User: An exposed leucine sits on a helix of a heavy metal transporter from Anaerolineaceae, beside a run of acidic residues. What does an antibody Fv need to engage this site?

The target sequence is: METKTYSIPNIHCMHCIKRIQEAVLAIEGVDFAEADLVSLSLTVDFEAPASDQIIRQTLEGIGYPATV

The starting Fv is: VH: QVQLQESGPGLVKPSETLSLTCTVSGGSINDYKYGWGWIRQPPGKGLEWIGSINHSGRTAYNPSLKSRVTISVDTSKNQFSLKMNSMTAADTAVYYCARGKGPRLRSGIYFPVTQLGYWGQGTLVTVSS VL: QSALTQPPSVSGAPGQRVAISCTGSSADSGDIGLVHWYQQLPRTAPKLLIYGDFNRHSGVPDRFSGSQSGTSASLVITGLQPEDEADYFCQSWDDSLDALVFGTGTKVTVL

Expert: Every structure and binding effect here is computed, and none is measured. Numbering runs sequentially along each chain, without an antibody scheme. Each step is compared with the parent sequence, the best design up to that point.

User: Should I expect heavy-chain R104K + light-chain L34Y to leave binding intact, or change it?

Expert: Expect a large change for the worse. In the parent sequence, R104 only brushes target L25 and D31 through A33, while L34 rests against target E22 and A23. The variant cannot be placed reliably. Tyrosine may crowd the helix, but either mutation could be responsible.

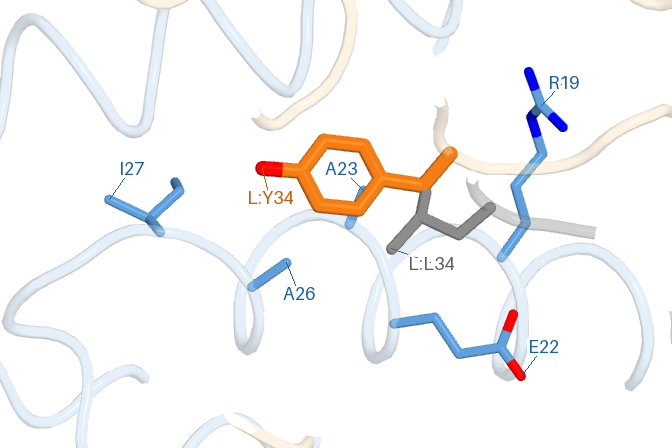
Light-chain L34Y near target E22, A23 and A26, with the old side chain gray, the new one orange and target residues blue. Throughout, dashed lines are the polar contacts of just the one model drawn; only those that persist from model to model count as bonds in the text.

User: Does light-chain F54R + D95S reduce binding?

Expert: Yes, predicted binding falls sharply. F54 lies against target T58, G61 and I62, and D95 forms a salt bridge with target K18. The new contacts are uncertain, but putting a charge on a largely nonpolar patch while removing a charge pair could be costly.

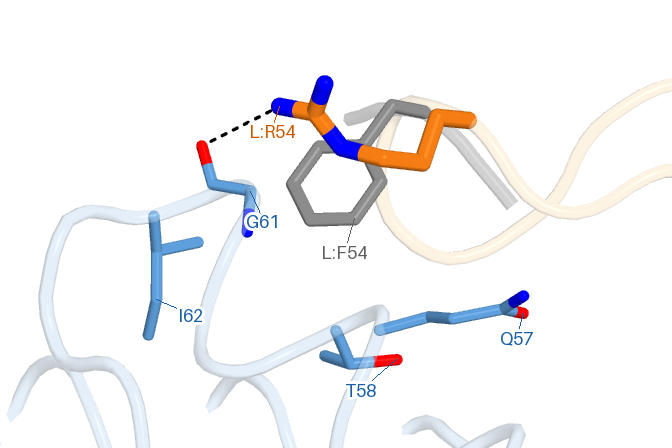
Light-chain F54R beside target T58, G61 and I62.

User: Does the heavy-chain Y32F + light-chain G52R variant still hold on as well as before?

Expert: No, it is predicted to hold on far less well, with no settled position. Y32 grazes target D31, and G52 grazes target A26. Phenylalanine removes only a hydroxyl, whereas arginine may need room that glycine does not, though their effects are not separated.

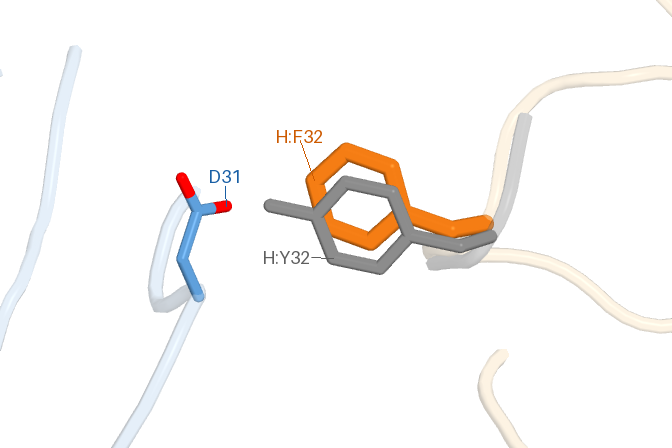
Heavy-chain Y32F near target D31, with the variant overlaid on the parent pose.

User: Would heavy-chain L105M + light-chain G52E be preferred over the parent sequence?

Expert: No, the parent sequence is predicted to bind much better. L105 leans on target Q21, and methionine replaces its branched shape with a more flexible chain. Glutamate adds bulk and charge near target A26. The variant's placement is unclear, so crowding is again only a possibility.

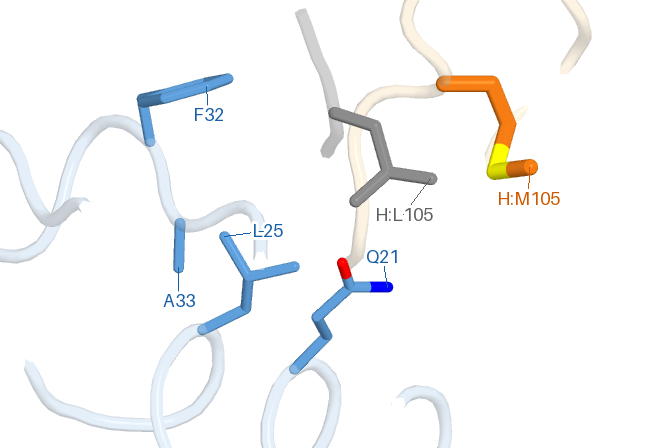
Heavy-chain L105M near target Q21 and L25, overlaid on the parent pose.

User: Should I expect heavy-chain R104K + light-chain F54A to change binding?

Expert: Yes, expect much weaker binding. Lysine keeps the charge of the lightly engaged R104, while alanine removes the ring covering target T58, G61 and I62. That lost surface is a plausible cause, but no dependable complex emerges, and R104K may share the blame.

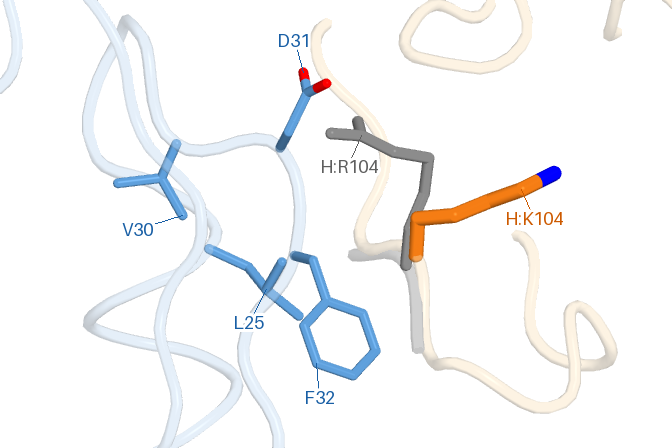
Heavy-chain R104K beside target L25, D31 and F32.

User: Does heavy-chain R106S + light-chain D95Y reduce binding?

Expert: Yes, greatly, according to the prediction. R106 lies against target F32 and pairs with target D45, while D95 pairs with target K18. The variant's contacts are unresolved, but neither neutral replacement can form a salt bridge.

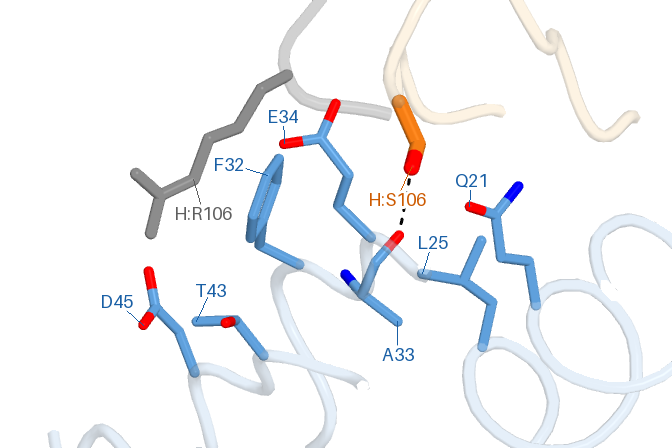
Heavy-chain R106S near target F32, E34 and D45.

User: Does heavy-chain L105F + light-chain D53N hold onto the target as well as before?

Expert: No, its modelled hold is weaker, and its position is uncertain. Phenylalanine enlarges the side chain touching target Q21. Asparagine keeps roughly the shape of D53 but lacks the charge that pairs with target R19. Either difference could matter.

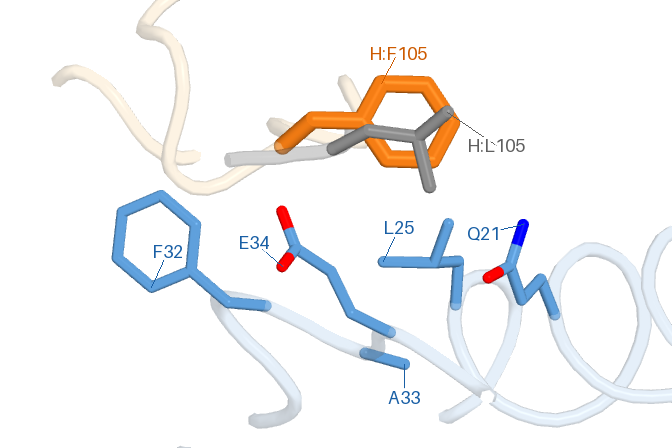
Heavy-chain L105F near target Q21, L25 and F32.

User: Would heavy-chain Y34T + light-chain F54Y be preferred for engaging the target?

Expert: No, the prediction strongly favors the parent sequence. Y34 hydrogen-bonds to target E28, which threonine may be too short to reach. Tyrosine in place of F54 adds a hydroxyl that may suit the patch around target I62 poorly. No trustworthy arrangement is available to check either idea.

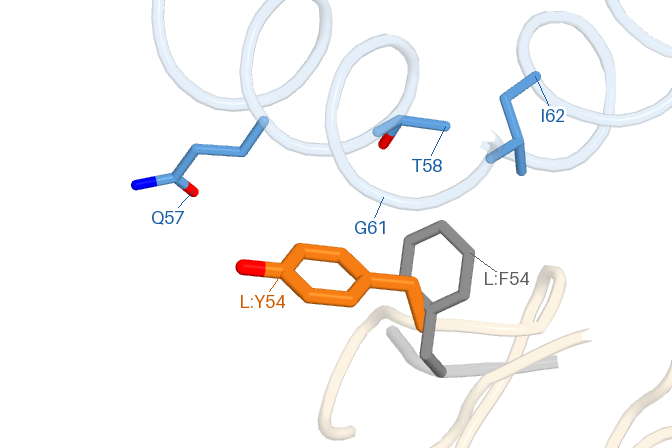
Light-chain F54Y beside target Q57, T58, G61 and I62.

User: Should light-chain L34F + D95P leave binding intact, or change it?

Expert: It is predicted to make binding far worse, leaving the complex ill defined. Phenylalanine puts a ring where leucine fits against target E22 and A23. Proline removes the charge facing target K18 and may also distort its own loop.

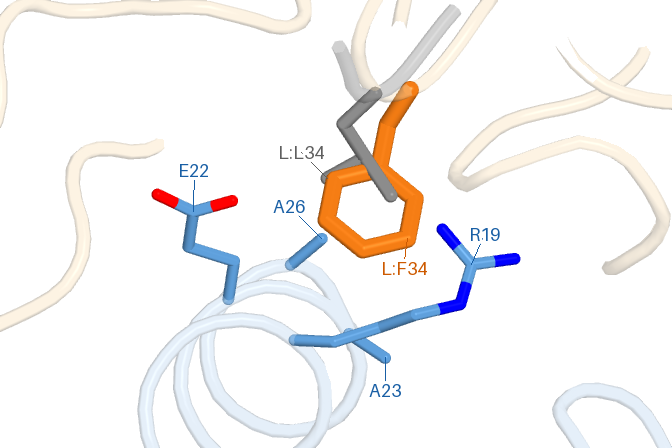
Light-chain L34F near target R19, E22 and A23.

User: Does heavy-chain K101F + Q115A reduce binding?

Expert: Yes, computed binding drops steeply. K101 hydrogen-bonds to the target backbone at L25 and V30, and Q115 does so at A26. Neither new side chain can make those bonds, and the variant is too poorly placed to show whether anything replaces them.

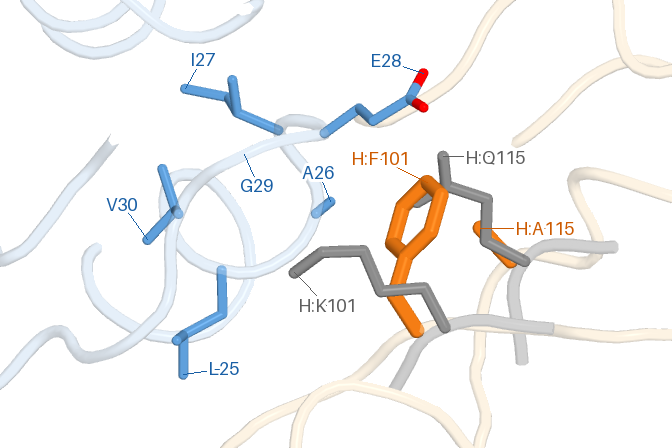
Heavy-chain K101F + Q115A beside target L25 through V30.

User: Does the heavy-chain Y34E + K101E variant keep its hold?

Expert: No, its predicted hold is far weaker. Y34 bonds to target E28, and K101 to the neighboring backbone. Two glutamates here would plausibly be repelled by E28, although their actual positions remain undetermined.

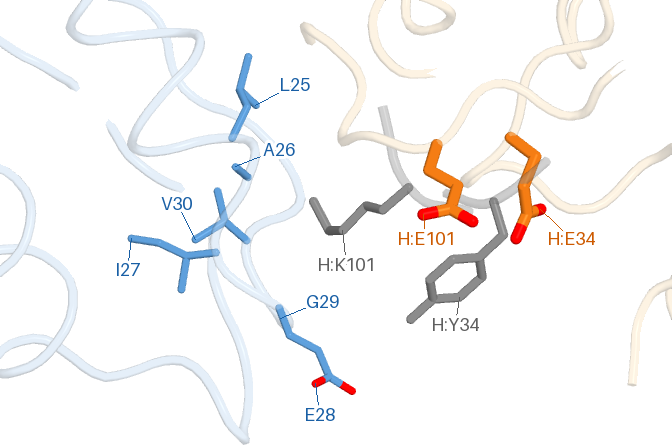
Heavy-chain Y34E + K101E near target L25, E28 and V30.

User: Would light-chain L34A + Y51F be preferred over the parent sequence?

Expert: No, the parent sequence is expected to bind far better. L34 covers target E22 and A23, and the framework residue Y51 covers target A26 and I27. Both mutations trim atoms, perhaps loosening the fit, and no clear binding mode results.

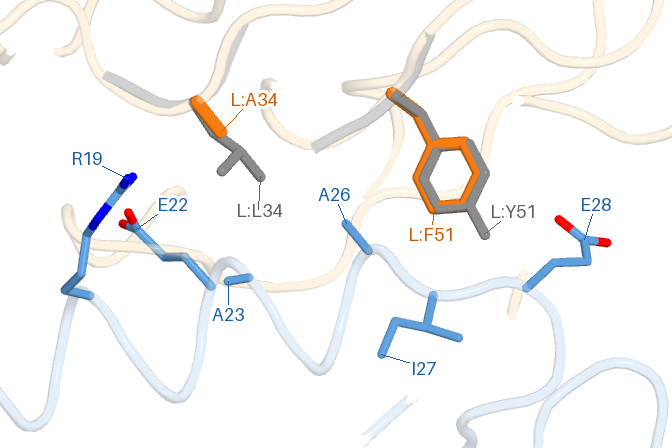
Light-chain L34A + Y51F near target E22, A23, A26 and I27, overlaid on the parent pose.

User: Should I expect heavy-chain R106H + light-chain D95F to leave binding intact?

Expert: No, expect a large loss. Histidine is shorter than arginine and mostly neutral, making it a poorer partner for target D45, and phenylalanine cannot form a salt bridge with target K18. Without a reliable structure, neither mutation can be singled out.

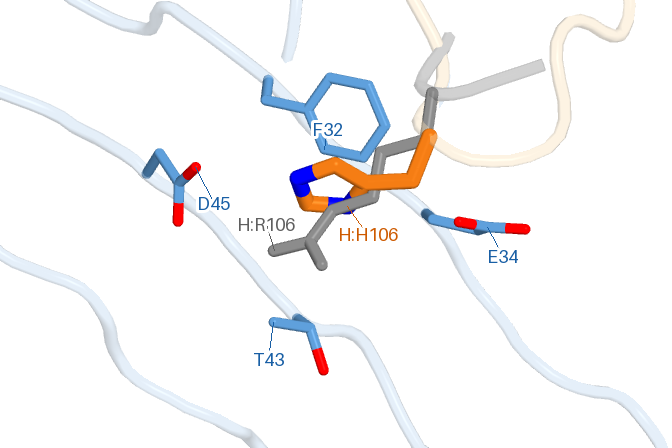
Heavy-chain R106H beside target F32, E34 and D45.

User: Does heavy-chain R106H + light-chain Y51F reduce binding?

Expert: Yes, predicted binding is again much weaker, with no convincing placement. Light-chain D95 is present this time, but the arginine facing target D45 is gone, as is the tyrosine hydroxyl. Y51 shows no hydrogen bond to the target, so its contacts do not explain why that hydroxyl would matter.

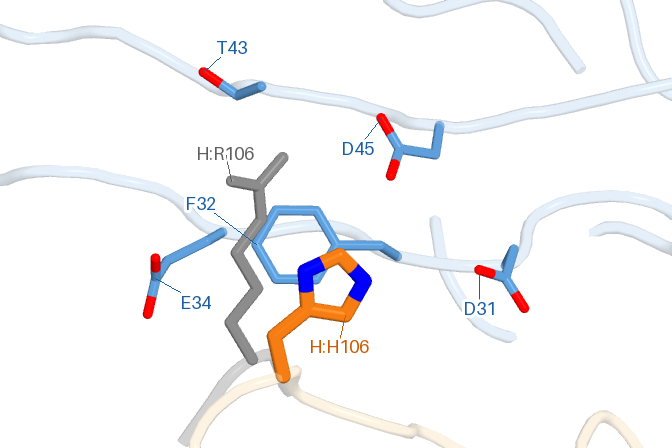
Heavy-chain R106H near target D31, F32, E34 and D45.

User: Does heavy-chain R106Q + Q115L still hold on as well as before?

Expert: Yes, about as well in the prediction. Q106 gives up target F32 and D45 and only skims target Q21 and E34. L115 trades a backbone hydrogen bond at target A26 for packing against that residue. The arginine's salt bridge may be dispensable, or leucine may compensate. The parent sequence remains the starting Fv.

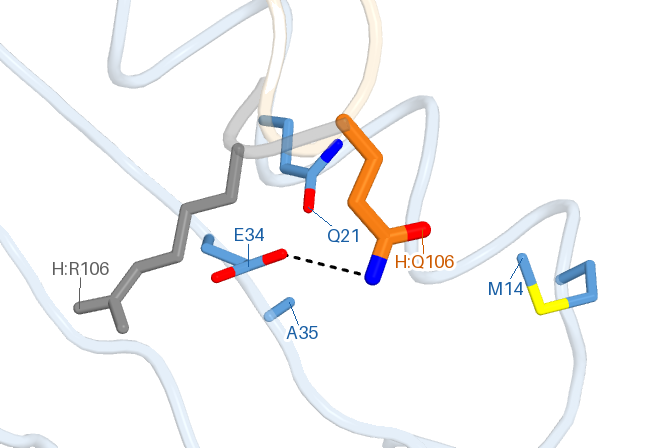
Heavy-chain R106Q near target Q21 and E34, with the old binder overlaid on the new pose.

User: Would heavy-chain P103G + V113I be preferred over the parent sequence?

Expert: Yes, it is predicted to bind far better. P103 rests on target L25, whereas G103 only brushes L25 and D31. Position 113 makes no lasting target contact with either side chain.

The gains appear elsewhere: heavy-chain Y34 now presses against target E28, and heavy-chain K101 against target L25 and A26. Glycine may free the CDR-H3 loop to settle closer, or isoleucine may support it from within. Both mutations are carried into the new parent sequence.

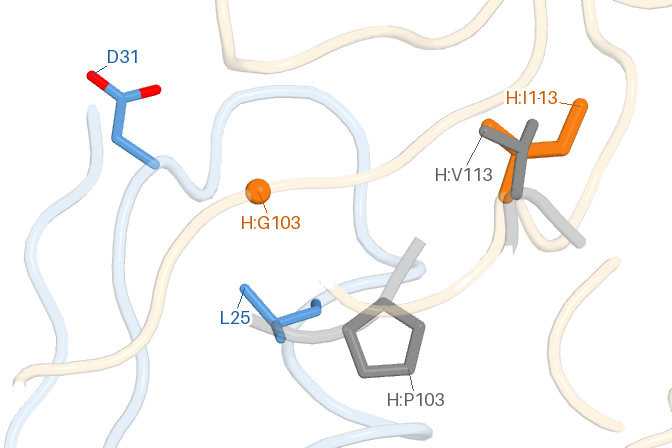
Heavy-chain P103G + V113I with target L25 and D31, the old binder overlaid on the new pose.

User: Should I expect heavy-chain K101I + R106H to leave binding intact, or change it?

Expert: Expect it to stay roughly intact. I101 loses lysine's backbone hydrogen bonds but sits against target A26 and E28. R106, which in this parent pairs with target E34, gives way to a histidine that contacts target L25 and F32 and bonds to the A33 backbone.

Elsewhere in the heavy chain, Y32 gains a hydrogen bond to target D31, and R104 exchanges one bond to that residue's backbone for another. K33 loses its salt bridge with target E47, and Y34 its packing on target E28. Gains and losses seem to balance, and neither mutation is kept.

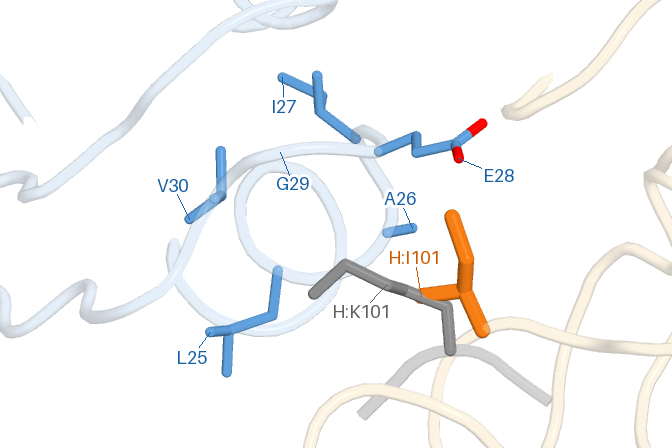
Heavy-chain K101I beside target L25, A26 and E28.

User: Does heavy-chain F111I + light-chain N55H reduce binding?

Expert: No, it increases predicted binding. F111 spreads across target Q21, E22 and L25, while I111 keeps only L25, a good nonpolar match. N55 has only slight contact with target T58 in this parent, and H55 restores the hydrogen bond seen at the start. Either could supply the gain, and both are kept.

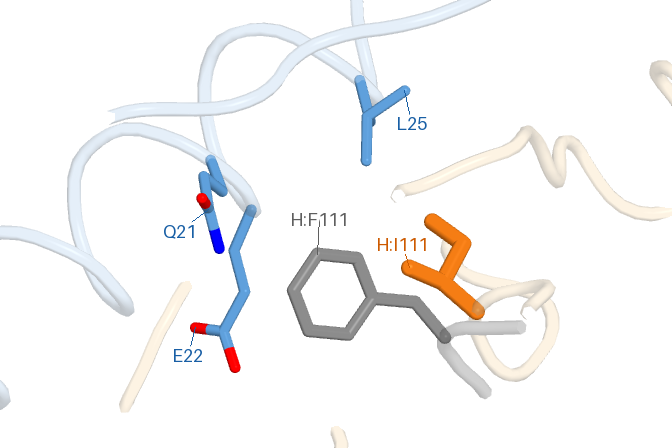
Heavy-chain F111I near target Q21, E22 and L25.

User: Which design comes out best overall?

Expert: The one carrying heavy-chain P103G + F111I + V113I and light-chain N55H. It is predicted to bind far better than the starting Fv, with a confidently modelled interface.

Its sequence is: VH: QVQLQESGPGLVKPSETLSLTCTVSGGSINDYKYGWGWIRQPPGKGLEWIGSINHSGRTAYNPSLKSRVTISVDTSKNQFSLKMNSMTAADTAVYYCARGKGGRLRSGIYIPITQLGYWGQGTLVTVSS VL: QSALTQPPSVSGAPGQRVAISCTGSSADSGDIGLVHWYQQLPRTAPKLLIYGDFHRHSGVPDRFSGSQSGTSASLVITGLQPEDEADYFCQSWDDSLDALVFGTGTKVTVL

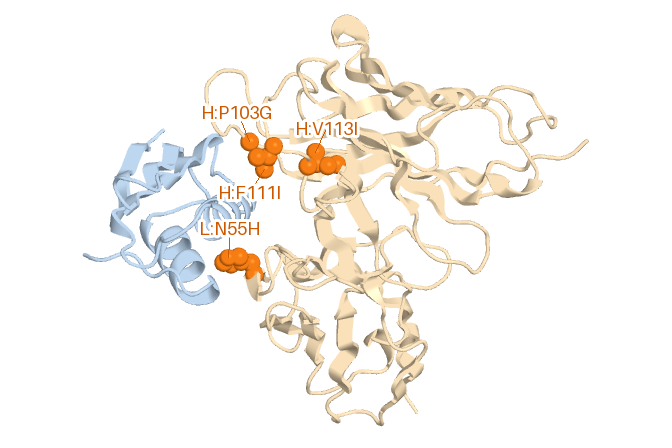
The final complex, with the target pale blue, the binder pale orange and side chains that differ from the start as orange spheres.

User: What does this target want from a binder?

Expert: The predictions favor aliphatic side chains, heavy-chain L105 and I111, against the exposed leucine, target L25, with G103 and I113 together in the same loop. Along the target's acidic stretch they favor hydrogen-bond donors and positive charges. Heavy-chain Y34 meets target E28, and heavy-chain K33, R104 and R106 pair with target E47, D45 and E34, respectively. R104 also bonds backbone to backbone with target D31 and A33.

Heavy-chain K101 and Q115 bond to the target backbone near the helix end. These positions and heavy-chain 106 tolerate some paired replacements that make other contacts.

On the light chain, the predictions favor acidic D53 and D95 opposite target R19 and K18, leucine at 34 against target A23, aromatic Y51 and F54 over target A26 and G61, and H55 bonding to target T58.

They disfavor acids near target E28, large charged residues at light-chain 52, removal of those light-chain acids, and reshaping of light-chain L34, Y51 or F54. Each caution comes from paired mutations, so the cost at any single position remains an inference.